Designing a minibinder for a DUF7674 protein

The target is a DUF7674 domain-containing protein from Pseudomonadota.

Target sequence: MNQKAHRSQLIAAIKEKFPELRAEINQERGLLLYEVAVLIRFVQAKIDLGDRESVPVAYQLLNEFYMNGNLAVSSIIRDAVAEDLVLTQTKSLDRTWAFSLLPAALKAERKAWFEFMGYKPE

Starting binder: DEAERVRADVIADMAAGGIEVVGLLPGESNEAKRKYAFAFVTADGRTVVAEKNVRRAYLIVRDENDNDLLYVDR

Folding the sequences together gives this model.
């Protein structure tokens, strides 16, 4: 309760919530950057499929560990959500719903990243 | 090669933070995302993981038990 969450707790939570990712995460040999990338790619695929059930679950998990993780966990989640998650609209794919569901704290980090990089606001 | 340069920079930053690297272990990089993860043996015999995001200019070093040992943020 009073201690910040470590990588092992994050990885256990991902595997519990999304057991289909277990093998792919294990292939990353404990390298947190790459383990989080597995989850982000999974979330991206679900967004692109319109899976409105899986995406909020993944968002809640990401937000919980962003808010309560130690520096490594929190920083890597912050960066992956802000930098790597694609929420833009294309002619064939409307991702507005996924952007709208993004938890406020992570949305704020994404906004700050876009401002830092000089990208147009989403 | 960027991975070699980044590794050297990471080792230098670790030394400045009081962590002396004495050995390299197999690691991986994601050059397309400019994110690097390295595994090292330190002078006190520990295995540590250093994770660097070049775009955000931060470095995180953690021990075998996932405790943060060093955080450098620019």
């Amino acid at each position: 309760m009073n201690q910040k969450a470590h990588r092992s707790q994050l990885i256990a939570a991902i595997k519990e919530k999304f057991p289909e990712l277990r093998a792919e995460i294990n292939q990353e040999r404990g390298l947190l950057l790459y383990e989080v990338a597995v989850l982000i790619r999974f979330v991206q695929a679900k967004i692109d499929l319109g899976d409105r059930e899986s995406v909020p679950v993944a968002y809640q998990l990401l937000n919980e560990f962003y808010m309560n993780g130690n520096l490594a966990v929190s920083s890597i989640i912050r960066d992956a959500v802000a930098e790597d998650l694609v929420l833009t609209q294309t002619k064939s794919l409307d991702r507005t719903w996924a952007f709208s569901l993004l938890p406020a704290a992570l949305k704020a980090e994404r906004k700050a990243w876009f401002e830092f990089m000089g990208y147009k606001p989403e | 090669d960027e991975a070699e340069r980044v590794r050297a920079d990471v080792i230098a930053d670790m030394a400045a933070g009081g962590i002396e690297v004495v050995g390299l272990l197999p690691g991986e990089s994601n050059e397309a995302k400019r994110k690097y993860a390295f595994a090292f043996v330190t002078a006190d015999g520990r295995t540590v993981v250093a994770e660097k995001n070049v775009r955000r200019a931060y470095l995180i070093v953690r021990d075998e038990n996932d405790n943060d040992l060093l955080y450098v943020d620019r």

All structures and binding outcomes here are computed predictions, with no affinity measurements behind them.

1. Q: What follows from p.Pro26Lys and p.Asn53Leu? Binder Pro26 has no stable contact, while Asn53 hydrogen-bonds to target Asp79 and Glu83. A: Predicted affinity increases, and this becomes the incumbent, the best design so far. Lys26 reaches target Leu31, and Leu53 rests against target Leu33 and Asp79. Added nonpolar contact may outweigh the lost hydrogen bonds.

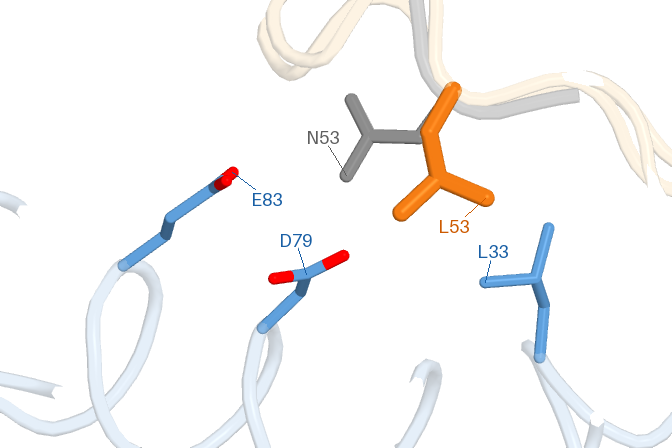
Binder p.Asn53Leu, old side chain gray and new orange, with target Leu33, Asp79 and Glu83 in blue. Each close-up shows one of several predicted models, with close polar atoms joined by dashes; some don't hold up in repeat predictions, and the text doesn't count them.

2. Q: How do p.Gly27Ser, p.Glu28Asn and p.Arg62Phe fare? Binder Gly27 is free. Glu28 touches target Leu31 and Tyr34 but sits near the target's own Glu28, while Arg62 bonds to target Gly30's backbone near Arg7. A: The variant ranks far better and takes over. Ser27 grazes target Leu31, Asn28 hydrogen-bonds to target Glu28, and Phe62 meets target Arg7, Leu32 and Ala72. Relief of like-charge repulsion probably helps, as may the ring's packing.

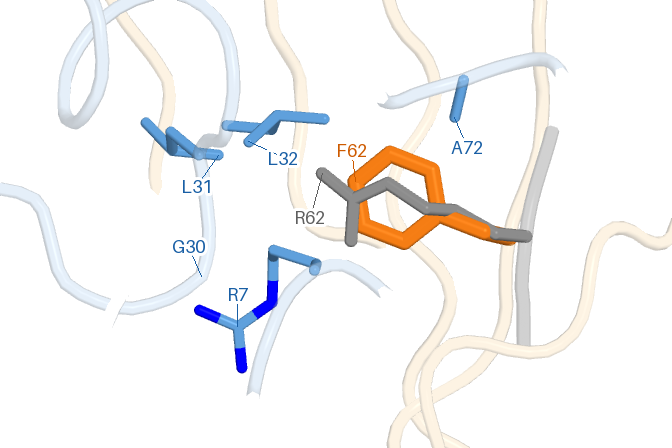
Binder p.Arg62Phe with target Arg7, Gly30, Leu32 and Ala72.

3. Q: What about p.Thr47Pro and p.Ile60Arg? Binder Thr47 makes no lasting contact; Ile60 lies against target Leu71 and Ala72. A: The pair is computed to be unfavorable. Arg60 keeps target Leu71 and hydrogen-bonds to Ser75, but approaches positively charged Arg78. Pro47 touches nothing on the target, yet could disturb its strand, since proline lacks a backbone NH.

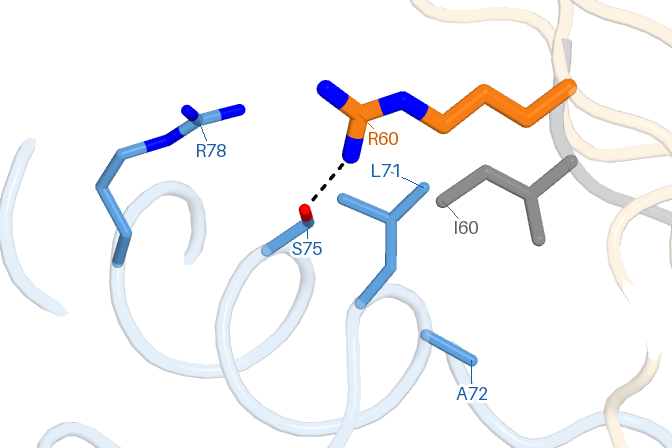
Binder p.Ile60Arg with target Leu71, Ala72, Ser75 and Arg78.

4. Q: Where do p.Gly23Glu, p.Lys35Gln and p.Glu51Thr lead? Binder Gly23 is unengaged, Lys35 forms salt bridges with target Glu83 and Asp84, and Glu51 bonds to the backbone of target Leu32 and Leu33. A: They are predicted to improve binding and are carried forward. Glu23 stays unengaged, Gln35 hydrogen-bonds to the same acids, and Thr51 packs against target Leu33 and Ile76. Removing a charge from these hydrophobic surroundings may help.

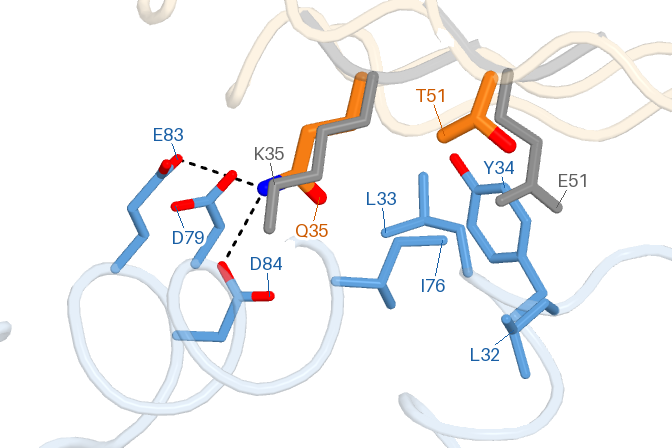
Binder p.Lys35Gln and p.Glu51Thr with target Leu33, Ile76, Glu83 and Asp84.

5. Q: What comes of p.Arg55Ile, p.Arg56Met and p.Tyr58Gln? Both binder arginines touch target Trp113 and pair with Glu83. Arg56 also pairs with target Asp79, to which Tyr58 hydrogen-bonds. A: Predicted affinity decreases sharply. Ile55 and Met56 still touch target Trp113, and Gln58 bonds to target Arg78. Nonpolar packing apparently cannot stand in for the polar bonds to this acidic patch.

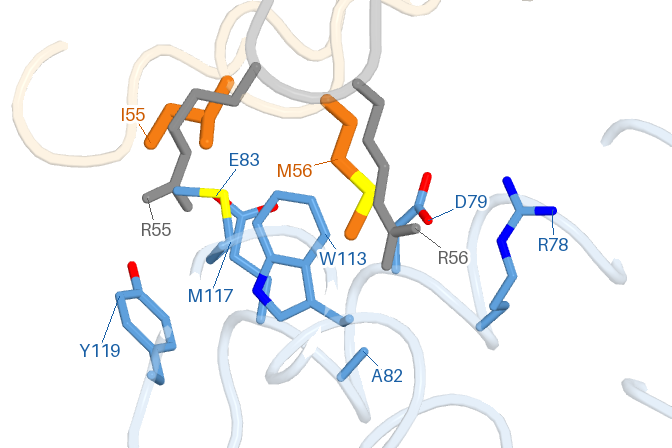
Binder p.Arg55Ile and p.Arg56Met with target Asp79, Glu83, Trp113 and Met117.

6. Q: How does the binder respond to p.Ser27Asp, p.Phe38Leu and p.Arg55Tyr? Its Ser27 and Phe38 only brush target Leu31; Arg55 engages target Glu83 and Trp113. A: It ranks far worse, with no reliable binding arrangement. Tyrosine cannot preserve the salt bridge, a possible cause, though there are no trustworthy contacts to check.

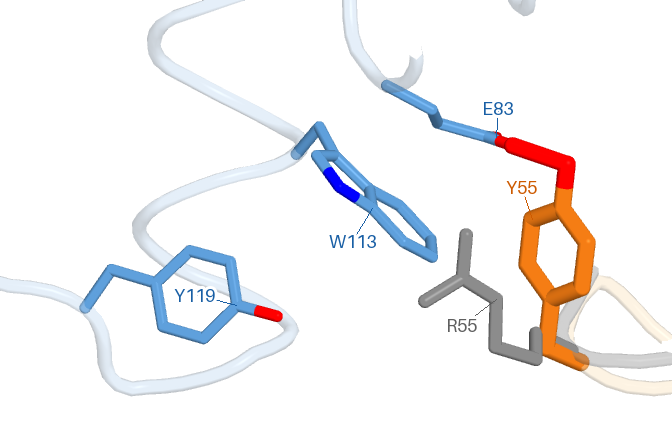
Binder p.Arg55Tyr with target Glu83, Trp113 and Tyr119.

7. Q: What happens with p.Asn28Gln and p.Phe62Val? Binder Asn28 contacts target Glu28 and Tyr34, and Phe62 covers target Arg7, Leu32 and Ala72. A: The combination is computed to be strongly unfavorable. Gln28 keeps its partners and adds target Leu31, but Val62 merely skims target Ala72. Losing the ring's broad surface looks the likelier cause.

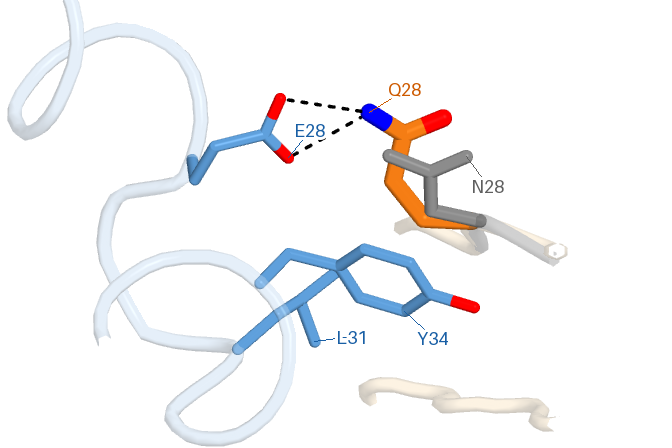
Binder p.Asn28Gln with target Glu28, Leu31 and Tyr34.

8. Q: What do p.Lys26Ala, p.Tyr36Trp and p.Tyr58Phe do? Binder Lys26 bonds to the backbone of target Gln27 and Arg29, Tyr36 grazes target Leu33 and Tyr34, and Tyr58 hydrogen-bonds to target Asp79. A: They are predicted to impair binding greatly, and the binder docks differently. Ala26 loses contact, Trp36 brushes target Leu31, and Phe58 lies on target Leu71 and Ala72. The missing amine and hydroxyl may have held the earlier orientation.

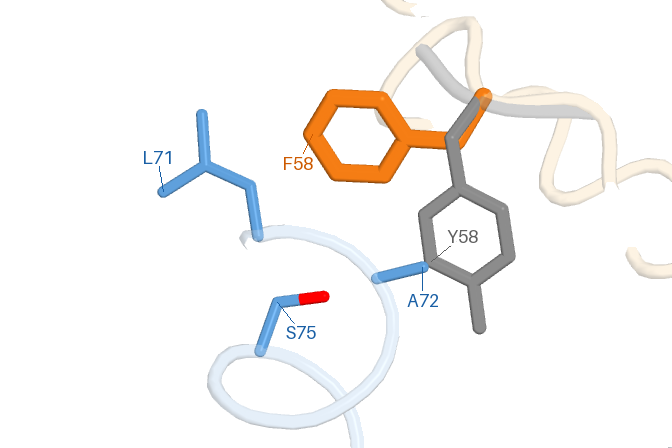
Binder p.Tyr58Phe with target Leu71, Ala72 and Ser75, the old binder superposed on the new pose.

9. Q: How do p.Ser27Ala, p.Gln35Met and p.Phe62Leu compare? Binder Ser27 skims target Leu31, Gln35 bonds to target Glu83 and Asp84, and Phe62 spans target Arg7, Leu32 and Ala72. A: Predicted affinity decreases. Ala27 behaves like serine, Met35 trades the acids for target Leu33, and Leu62 keeps only target Ala72. Both lost hydrogen bonds and reduced packing could contribute.

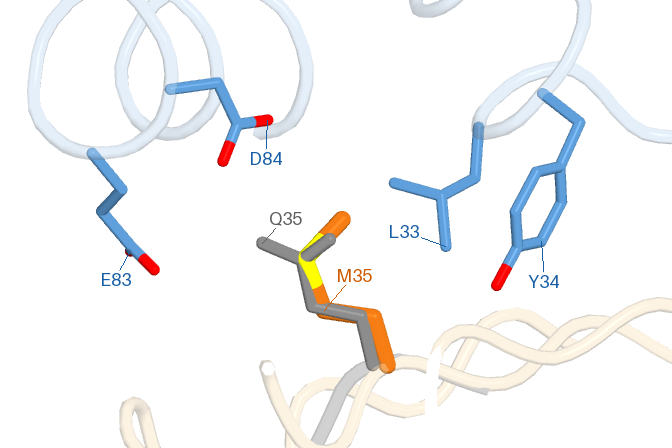
Binder p.Gln35Met with target Leu33, Tyr34, Glu83 and Asp84.

10. Q: And p.Lys26Asn with p.Arg55Leu? Binder Lys26 reaches the backbone of target Gln27 and Arg29, while Arg55 meets target Glu83 and Trp113. A: This design ranks far worse and adopts another orientation. Neither new residue holds a contact, suggesting that long, positive side chains help anchor these sites.

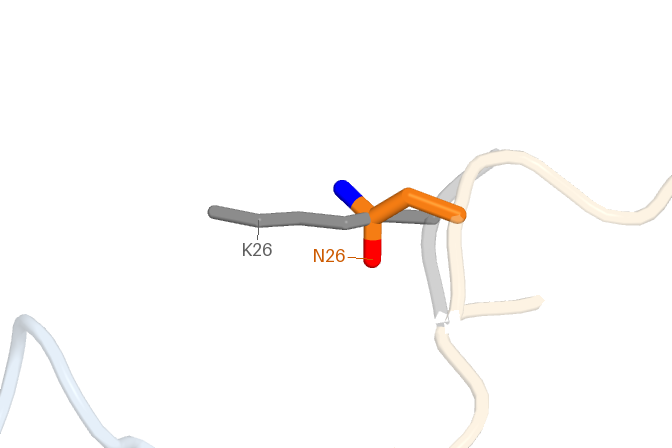
Binder p.Lys26Asn, the old binder superposed on the new pose, with no target residue near enough to draw.

11. Q: What results from p.Ile60Arg and p.Glu64Asp? Binder Ile60 now rests on target Ala72, and Glu64 has no regular partner. A: The pair is computed to be favorable and becomes the incumbent. Arg60 lies against target Leu71, while binder Asp63, Asp64 and Asp66 gain backbone-mediated hydrogen bonds with target His6 and Arg7. A better-seated loop may explain the gain. Arg60 also featured in round 3, so its effect seems to depend on context.

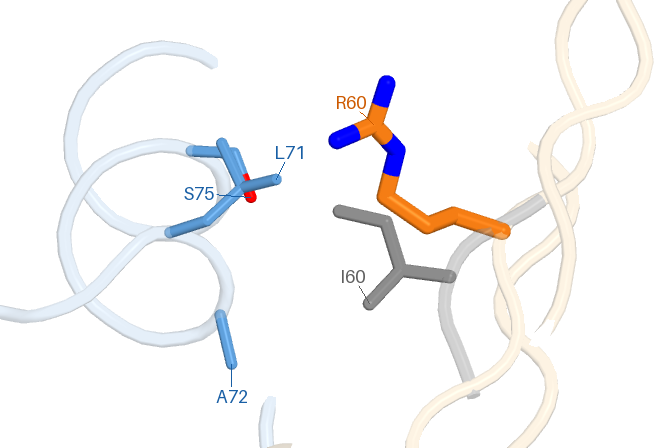
Binder p.Ile60Arg with target Leu71, Ala72 and Ser75.

12. Q: What is the effect of p.Arg56Lys and p.Asp66Ile? Binder Arg56 pairs with target Asp79 and Glu83; Asp66 pairs with target Arg7 and hydrogen-bonds to Asn70. A: Predicted affinity decreases steeply, and no dependable pose emerges. Isoleucine cannot make aspartate's polar bonds, and lysine keeps the charge but lacks arginine's forked tip. Either could matter.

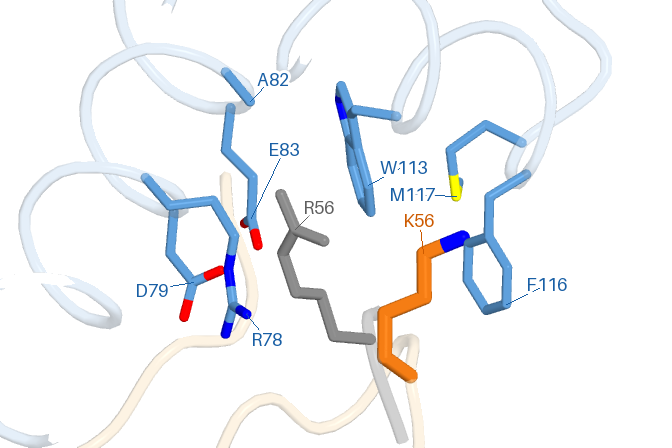
Binder p.Arg56Lys, overlaid on the earlier design's pose, with target Asp79, Glu83 and Trp113.

13. Q: How do p.Asn28Gln, p.Arg56Gln and p.Asp63Glu turn out? Binder Asn28 bonds to target Glu28, Arg56 to target Asp79 and Glu83, and Asp63's backbone to target Arg7. A: They rank far worse, leaving the binder's placement uncertain. Neutralizing position 56 is a plausible cause, although Gln28 was also present in round 7's decline.

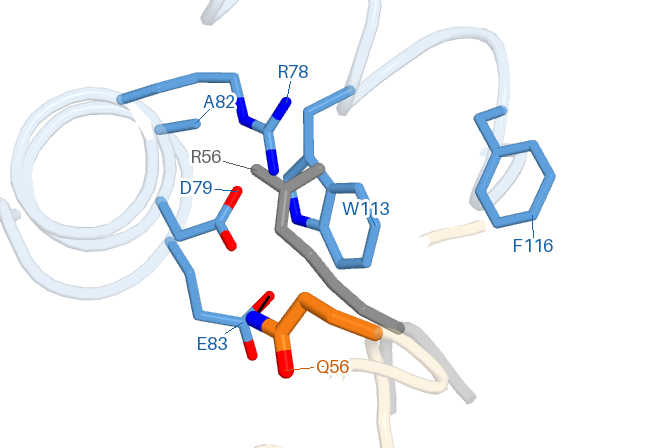
Binder p.Arg56Gln with target Arg78, Asp79, Glu83 and Trp113.

14. Q: What do p.Arg55Trp, p.Asp64Ser and p.Asp66Asn bring? Binder Arg55 pairs with target Glu83, Asp64's backbone bonds to target His6, and Asp66 pairs with target Arg7. A: They are predicted to impair binding severely, and the model settles on no convincing complex. Removing salt-bridging charges from separate loops may leave too little to position the binder.

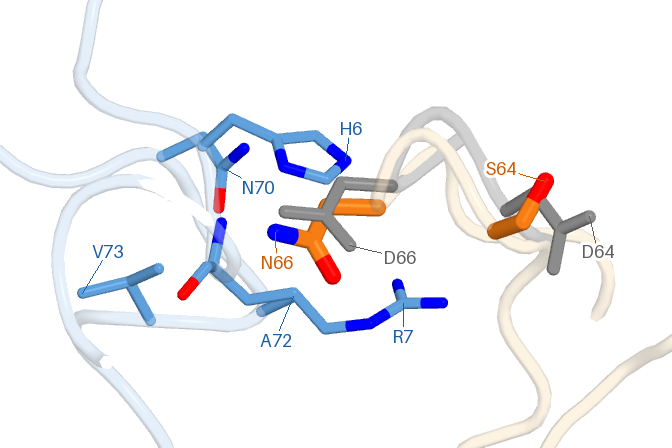
Binder p.Asp64Ser and p.Asp66Asn, overlaid on the earlier design's pose, with target His6, Arg7 and Asn70.

15. Q: What of p.Asp1Ser, p.Leu25Glu and p.Val49Thr? Binder Asp1 and Leu25 have no steady partners, and Val49 touches target Leu31. A: Predicted affinity is essentially unchanged, so the incumbent stays. Ser1 and Glu25 remain unengaged, while Thr49 swaps its packing for a hydrogen bond to target Arg7, perhaps an even trade.

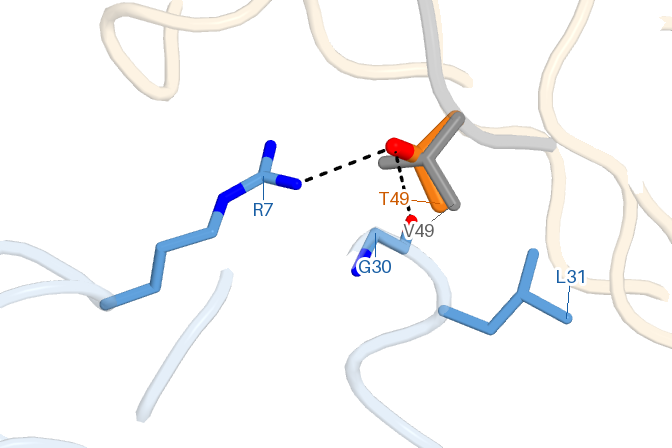
Binder p.Val49Thr with target Arg7, Gly30 and Leu31.

16. Q: How do p.Gln35Arg and p.Phe62Tyr perform? Binder Gln35 hydrogen-bonds to target Glu83 and Asp84; Phe62 now sits on target Leu71 and Ala72. A: The pair ranks far worse. Arg35 forms salt bridges with both acids, but Tyr62 keeps only target Ala72, and binder Val49, Thr51 and Asp68 lose their packing. The added bulk may unseat the binder, though the contacts do not show which replacement is responsible.

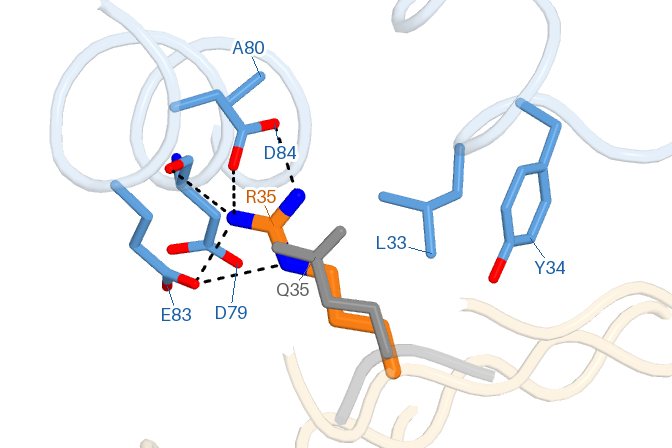
Binder p.Gln35Arg with target Leu33, Tyr34, Glu83 and Asp84.

The overall best is the round 11 design, which also carries the replacements from rounds 1, 2 and 4. It ranks far better than the start, with a confidently modelled interface.

Final binder: DEAERVRADVIADMAAGGIEVVELLKSNSNEAKRQYAFAFVTADGRTVVATKLVRRAYLRVFDDNDNDLLYVDR

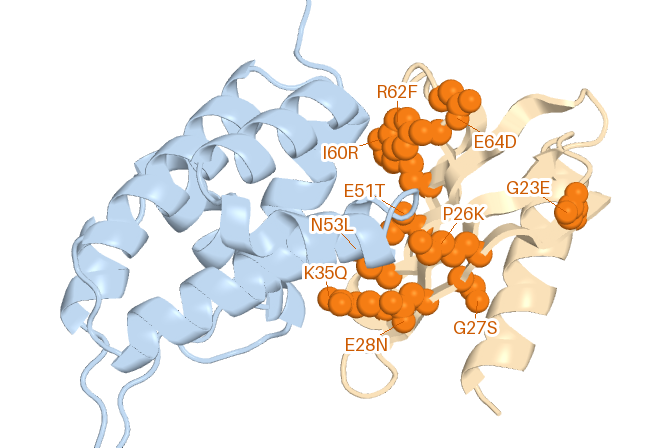
The final complex, target pale blue and binder pale orange, with side chains that differ from the start as orange spheres.

So what does this target want? Replacements always came in groups, so single-position preferences are inferences. At target Asp79, Glu83, Asp84 and Trp113, the predictions favor binder Arg55 and Arg56 for charge and packing, Tyr58 for its hydroxyl, and a neutral, polar Gln35. Around target Gln27 to Tyr34, they favor a long Lys26 and an uncharged Asn28, with small Ala37, Val49 and Thr51 against the leucines. Phe62 suits target Leu71 and Ala72, and a loop bearing Asp64 and Asp66 suits target His6, Arg7 and Asn70.

The predictions disfavor placing like charges together, replacing either loop arginine, shortening Lys26, neutralizing Asp66, or exchanging Tyr58 or Phe62 even for close relatives. Extra salt bridges alone do not guarantee a better rank.